A tryptophan on one helix of a willow (Salix) glutathione transferase lies amid the site considered here, with other aromatic side chains around it and an aliphatic patch to one side. The binder is a 64-residue miniprotein. All structures and binding outcomes below come from prediction, and none has been measured.

Target sequence: MPAIWQIMWSKENQRERAIEEAIQHLKTLENELKDKRFFGGETIGLVDIAANFIGFWLGAVQEASGMELVNKERFPVLCRWIDEYVNCSVVKQNLPPRDKLIAFLQSRFSASSWKY

Starting binder sequence: MRFFSEEERELARSLASIVRKLAKEYGSGVTVTVFSYEEDDGYFIKAYIREGDNEYVFTILELP

This is the structural model for those sequences.
Amino acid sequence: MPAIWQIMWSKENQRERAIEEAIQHLKTLENELKDKRFFGGETIGLVDIAANFIGFWLGAVQEASGMELVNKERFPVLCRWIDEYVNCSVVKQNLPPRDKLIAFLQSRFSASSWKY
Amino acid sequence: MRFFSEEERELARSLASIVRKLAKEYGSGVTVTVFSYEEDDGYFIKAYIREGDNEYVFTILELP
């Protein structure tokens, strides 16, 4: 999970390692989830809440960056889980508009114009 | 010193709200603490969730 944040903020030479680490963590989660609806079973559990970055950040990150770490071919179970997670009423009602999230992320991926 | 933009603060607040509400739906024995801190290479907003002996610490938002 920290590796995905590292993808967002790392320099080009560090990004490949962050991607490799993220893929290993995603494989572990895919295997643990198996055929369960959520990591907690039929309803959201603590592991699901802790995996919030994958649940509602990763999709926006991929769209903003053009990266495809998680897709139906590679991680079909996680893709189904992400759909269910973002459609939970609590999540859906409280997430910022998706275009706002993508714009935020795009500005950070192009941070060469960031001032200080 | 670093200052959050209004957009960044609103995002952090929304994400923290989601975490707190999901934990509340999970059960009465769960505590959630949202906290922030700054280090040399960034600013972090994290959640700490505990139920009995089970605990999870994770990043909600990381800013460079």
């Amino acid at each position: 999970m920290p590796a995905i944040w590292q993808i967002m903020w790392s320099k080009e030479n560090q990004r490949e390692r962050a991607i490799e680490e993220a893929i290993q963590h995603l494989k572990t989660l895919e295997n643990e989830l198996k055929d369960k609806r959520f990591f907690g079973g039929e309803t959201i559990g603590l592991v699901d809440i802790a995996a919030n970055f994958i649940g509602f950040w990763l999709g926006a990150v991929q769209e903003a960056s053009g990266m495809e770490l998680v897709n139906k071919e590679r991680f079909p179970v996680l893709c189904r889980w992400i759909d269910e997670y973002v459609n939970c009423s609590v999540v859906k009602q409280n997430l910022p508009p998706r275009d706002k999230l993508i714009a935020f992320l795009q500005s950070r991926f192009s941070a060469s114009s960031w001032k200080y | 010193m670093r200052f959050f933009s209004e957009e960044e603060r609103e995002l952090a607040r929304s994400l923290a709200s989601i975490v707190r509400k999901l934990a509340k739906e999970y059960g009465s024995g769960v505590t959630v603490t949202v906290f922030s801190y700054e280090e040399d290479d960034g600013y972090f907003i994290k959640a700490y969730i505990r139920e009995g002996d089970n605990e999870y610490v994770f990043t909600i938002l990381e800013l460079p």

That tryptophan, the target's Trp57, meets both the binder's first helix and its third strand. The helix runs from the target's Phe104 and Arg108, past Pro96, to Leu46, Ile49 and Val90, while the strand extends to the target's Trp5 and Trp9. Each mutant is compared with the parent sequence, the best design up to that point. Changed positions always belong to the binder.

The first mutant carries S5D, at a loop serine with no stable target contact. Within the binder, this change increases the predicted affinity. Asp5 forms a salt bridge with the target's Arg108, a plausible source of the gain, and the binder's Leu22 now also reaches the target's Tyr85. S5D enters the parent sequence.

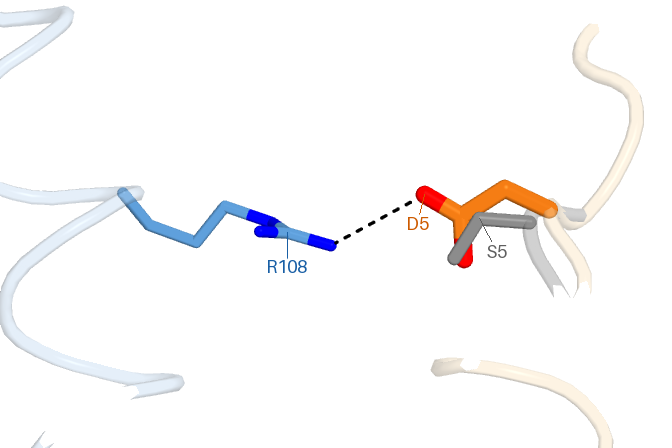
S5D beside the target's Arg108; in the close-ups, old side chains are gray, new ones orange and target residues blue. In every panel, a dashed line is a polar contact in that particular model; some don't hold up in repeat predictions, and the text doesn't count them.

L22I and E25K both fall in the first helix, where Leu22 rests on the target's Ile49, Tyr85, Val90 and Val91 and Glu25 only grazes Val90. With these changes, predicted affinity drops sharply. No reliable complex emerges. A β-branched isoleucine may fit this hydrophobic patch poorly, although the charge reversal could also be responsible.

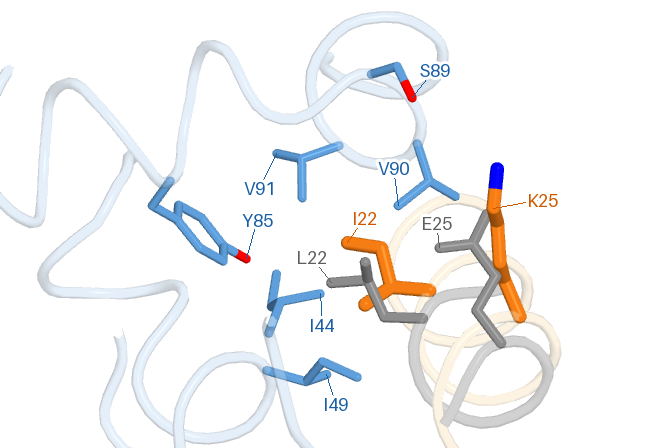
L22I and E25K with the target's Ile44, Ile49, Tyr85, Ser89, Val90 and Val91.

E62D shortens a third-strand glutamate that lies against the target's Trp5 and Trp9 and makes a backbone hydrogen bond to Trp9. The modeled complex suggests that this loosens binding greatly. Asp62 keeps the hydrogen bond and the Trp5 contact but no longer packs on Trp9, and salt bridges to the target's Arg108 and Lys100 are lost elsewhere. Aspartate is probably too short to cover both rings.

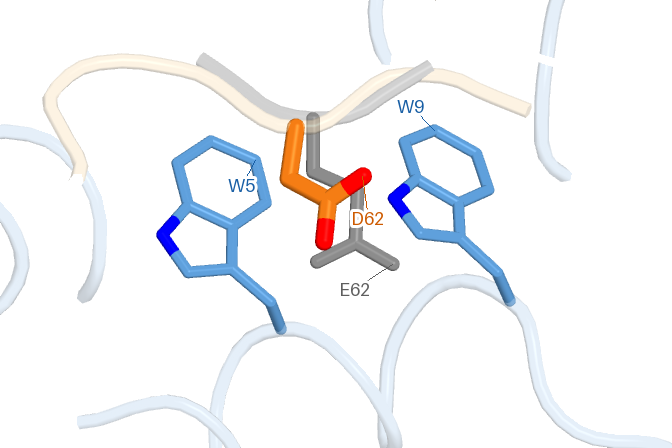
E62D with the target's Trp5 and Trp9.

The neighboring Leu63 touches the target's Phe104, and the next mutant makes the change L63V. This smaller side chain weakens predicted binding. Val63 still touches Phe104, so the contacts do not explain the loss.

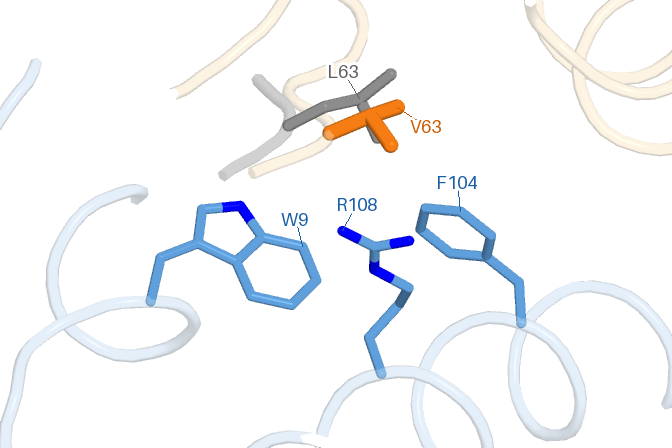
L63V with the target's Trp9, Phe104 and Arg108.

L11A and A23S alter two helix positions: Leu11 sits among the target's Trp57, Pro96 and Phe104, and Ala23 brushes Ile49. Following these changes, the binder is expected to bind far less tightly. The prediction settles on no dependable pose. Removing leucine's bulk from between aromatic rings is the likelier cause, but A23S is not tested separately.

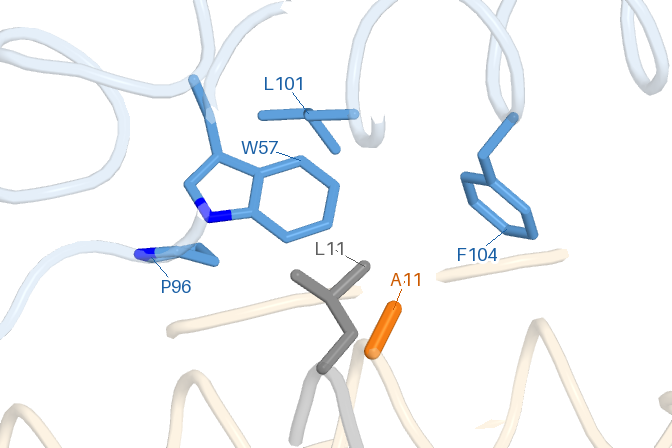
L11A with the target's Trp57, Pro96, Leu101 and Phe104.

S14V replaces a helix serine touching the target's Pro96, and E62V the glutamate on Trp5 and Trp9. The target is predicted to be bound much worse than by the parent sequence. The binder cannot be placed with confidence. Valine, like aspartate, may lack the reach needed at position 62, though S14V could contribute.

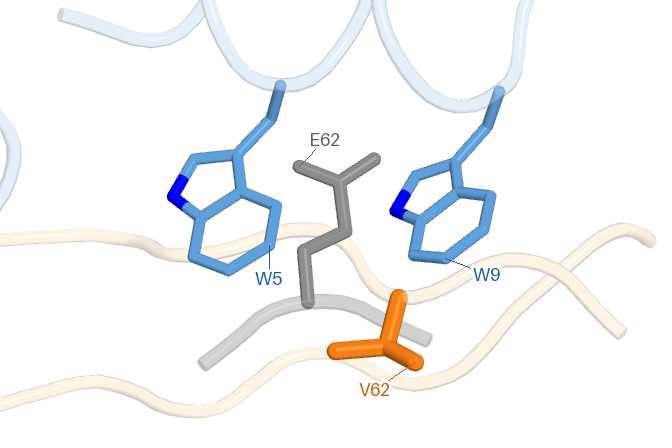
E62V, laid onto the earlier design's pose, with the target's Trp5 and Trp9.

L15F and L61W enlarge a helix leucine on the target's Phe56 and Trp57 and a strand leucine on Trp5 and Trp57. Together they greatly decrease the computed affinity. Phe15 adds contacts with the target's Pro96 and Leu101, and Trp61 trades Trp5 for Phe104, while the binder's Leu11 loses Trp57. The added rings may crowd the space around that tryptophan.

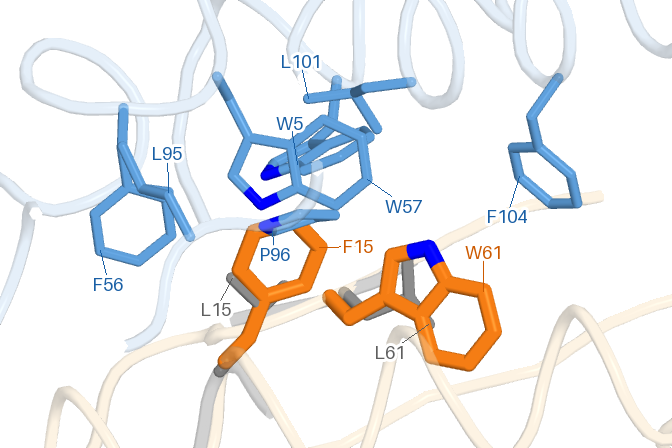
L15F and L61W with the target's Trp5, Phe56, Trp57, Leu95, Pro96, Leu101 and Phe104.

I60M changes a strand residue that makes a backbone hydrogen bond to the target's Trp57. In this case, affinity will probably fall steeply. The bond survives; elsewhere the binder's Ile18 loses the target's Phe56 and Leu11 gains Leu101. These shifts hardly account for so large an effect, and perhaps the β-branched isoleucine steadies the strand.

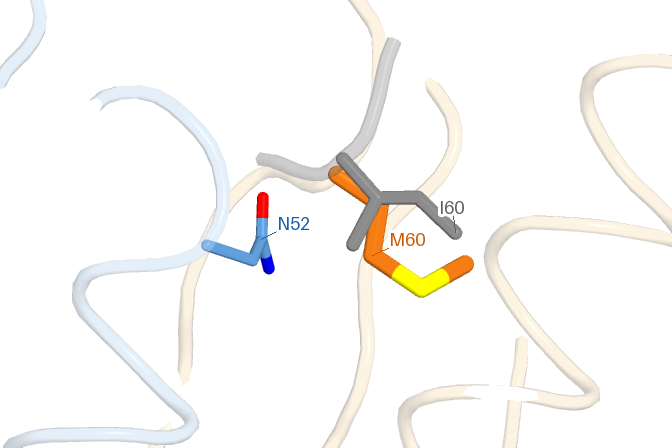
I60M with the target's Asn52.

Y26G and Y56F act on two tyrosines that touch the target's Leu46, with Tyr26 also covering Gly45. The modeling suggests that the pair loosens binding severely, and it offers no trustworthy arrangement of the chains. Glycine removes a whole ring and tends to destabilize helices, but the lost hydroxyl of Tyr56 may matter too.

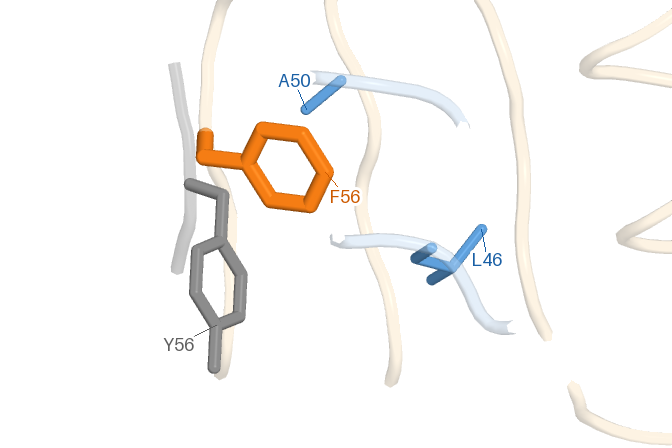
Y56F with the target's Leu46 and Ala50.

E8K reverses a helix glutamate that rests on the target's Phe104 and pairs with Arg108, while L63I alters another Phe104 contact. The combination weakens predicted binding. Ile63 stays on Phe104, but Lys8 makes no lasting contact and the bridge from the binder's Asp5 to Arg108 also disappears. Repulsion by the arginine is plausible, although a β-branched residue at 63 is already unfavorable in L63V.

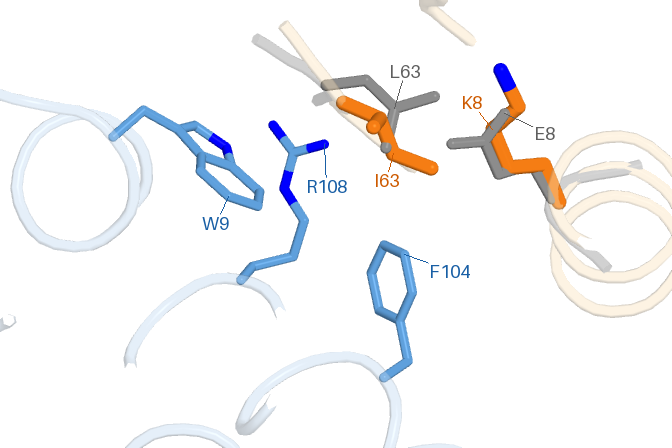
L63I and E8K with the target's Trp9, Phe104 and Arg108.

E51Q neutralizes a second-strand glutamate on the target's Leu46, and L63F again replaces the leucine on Phe104. Following these changes, the binder is expected to bind less tightly. Both new residues keep their partners, yet the binder's Tyr26 slips from Gly45 and Leu46 to Ile44, and Glu7 loses Phe104. Neither change can be singled out.

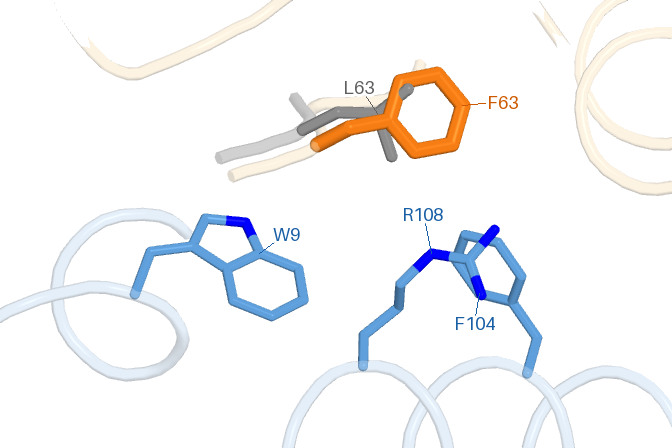
L63F with the target's Trp9, Phe104 and Arg108.

Y26H replaces the ring on the target's Gly45 and Leu46, and N54E a third-strand asparagine with no persistent contact. The target is predicted to be bound better than by the parent sequence. His26 retains Leu46 and hydrogen-bonds to the backbone of the target's Ile44, while Glu54 and the binder's Ile49 also reach Leu46. A polar ring beside the loop backbone and fuller cover of the leucine may both help. The two changes are carried forward.

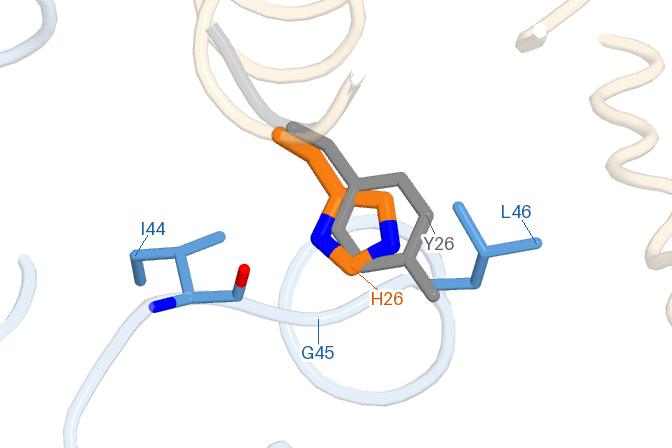
Y26H with the target's Ile44, Gly45 and Leu46.

E62L, made alone, returns to the glutamate on the target's Trp5 and Trp9. It greatly decreases the predicted affinity, leaving no credible pose. Hydrophobicity is evidently insufficient here, and the rings may prefer an unbranched stem with a polar tip.

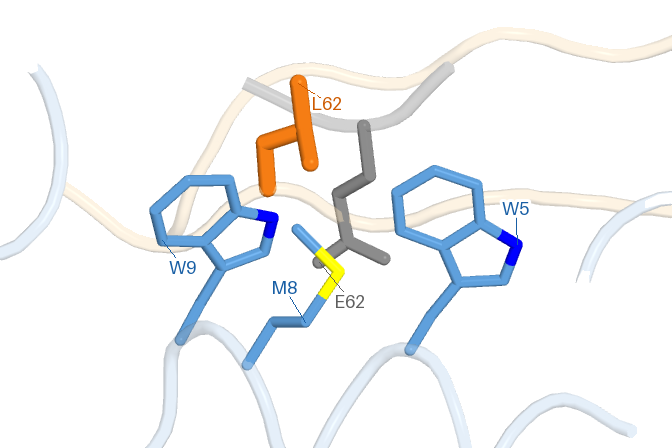
E62L, laid onto the earlier design's pose, with the target's Trp5, Met8 and Trp9.

E10R changes a helix glutamate that has no steady partner in this parent sequence, and L15Q the leucine on the target's Phe56 and Trp57. With this pair, affinity will probably increase. Gln15 keeps both ring contacts and hydrogen-bonds to the target's Asn52 and Trp57, while the binder's Ser14 bonds to the backbone of Asn94. Arg10 lies near the like-charged Lys100 of the target, so the glutamine seems the likelier benefit, supplying partners for polar groups among the rings. Both changes join the parent sequence.

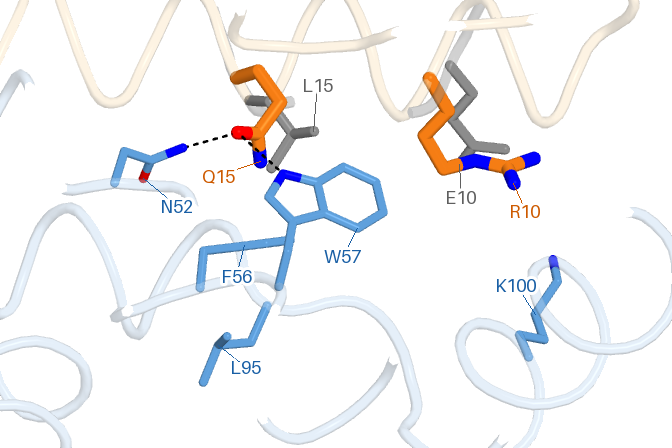
L15Q and E10R with the target's Asn52, Phe56, Trp57, Leu95 and Lys100.

T59P replaces a strand threonine that touches the target's Trp5 and bonds to it through the backbone. The modeled complex suggests looser binding. Pro59 preserves both interactions, but the binder's Gln15 loses its hydrogen bond to Trp57 and Ile18 leaves Phe56. Proline may distort the strand enough to disturb the helix.

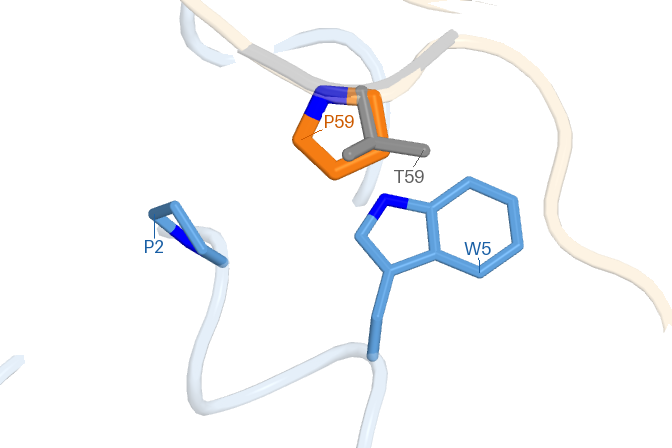
T59P with the target's Pro2 and Trp5.

E62Q removes the charge from the residue on the target's Trp5 and Trp9. This amide substitution leaves predicted binding essentially as it is. Gln62 keeps both ring contacts and the backbone bond, implying that length and a polar end matter more than negative charge. The parent sequence retains Glu62.

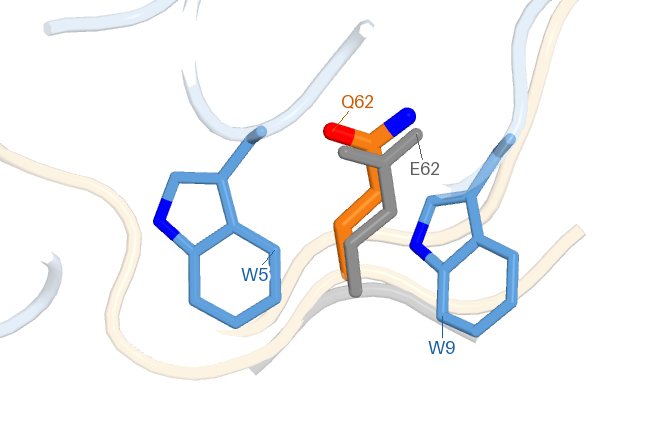
E62Q with the target's Trp5 and Trp9.

V30S replaces a loop valine on the target's Leu46, and E62R lengthens the glutamate on the tryptophan pair. Following these changes, the binder is expected to bind much less tightly. Arg62 maintains the old contacts and adds a bond to the backbone of Trp5, whereas Ser30 and the binder's Glu51 both lose Leu46. Uncovering that leucine may be the cost, but arginine's size or charge cannot be excluded.

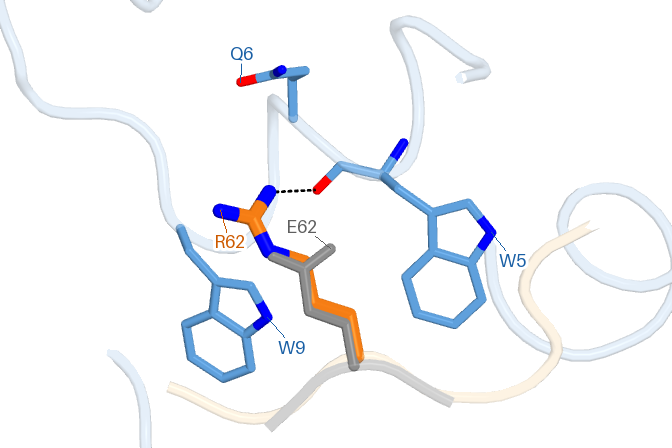
E62R with the target's Trp5, Gln6 and Trp9.

A16I enlarges a helix alanine with no regular target contact. The target is predicted to be bound about as well as by the parent sequence. Ile16 likewise finds no partner, presumably explaining the indifference, and is not kept.

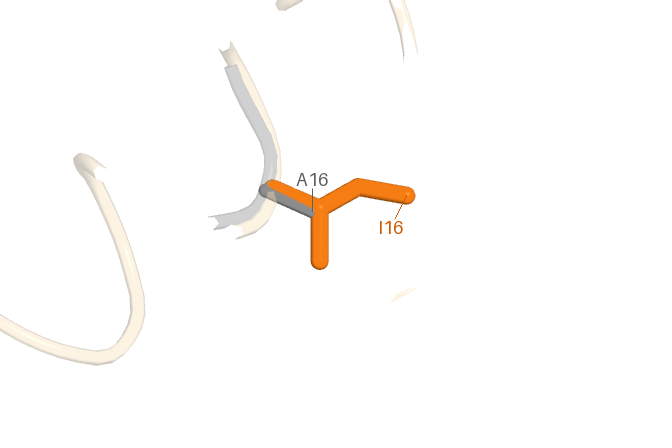
A16I, with no target residue close enough to be drawn.

R10Q neutralizes the arginine near the target's Lys100. This change does not appreciably alter the predicted affinity and is not adopted. Gln10 has no stable contact, which suggests that the like charges cost little and that arginine itself is not behind the earlier gain.

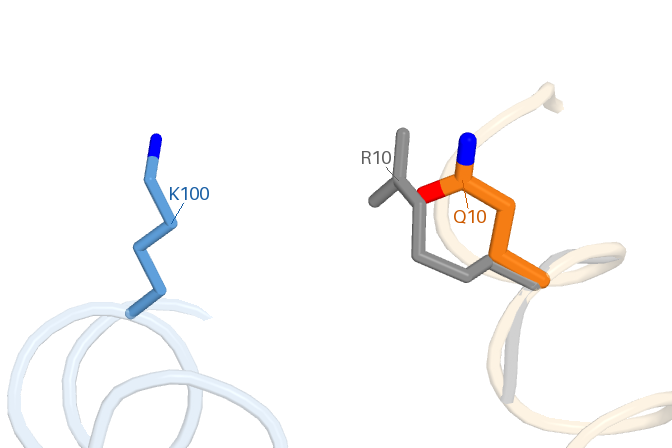
R10Q with the target's Lys100.

The best design overall combines S5D, E10R, L15Q, Y26H and N54E. It is predicted to bind far better than the starting binder, with a confidently modeled interface, although the Asp5 salt bridge no longer appears in it.

Final binder sequence: MRFFDEEERRLARSQASIVRKLAKEHGSGVTVTVFSYEEDDGYFIKAYIREGDEEYVFTILELP

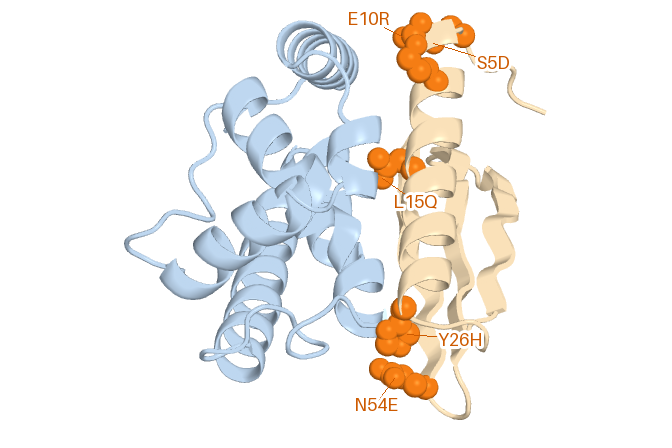
The final complex, with the target pale blue, the binder pale orange and side chains that differ from the start as orange spheres.

For this target, the predictions favor a binder that surrounds Trp57 with medium-sized side chains: leucine at 11 and 61, and at 15 a glutamine able to both pack and hydrogen-bond. Along the third strand they favor Thr59, Ile60 and Leu63, with glutamate or glutamine at 62 lying on the target's Trp5 and Trp9. At the aliphatic patch, the preferred design places Leu22 on the target's Ile49 and Val90, and encloses Leu46 with His26, Val30, Glu54 and Tyr56. Acidic residues at 5 and 8 suit the neighborhood of the target's Arg108, while positions 10 and 16 appear tolerant.

The predictions disfavor short or branched residues at 62, proline at 59, methionine at 60 and valine at 63. With less certainty, because these changes come in pairs, they also argue against shrinking the side chains at 11, 26 or 30, isoleucine at 22, lysine at 8, and large aromatic residues at 15 and 61.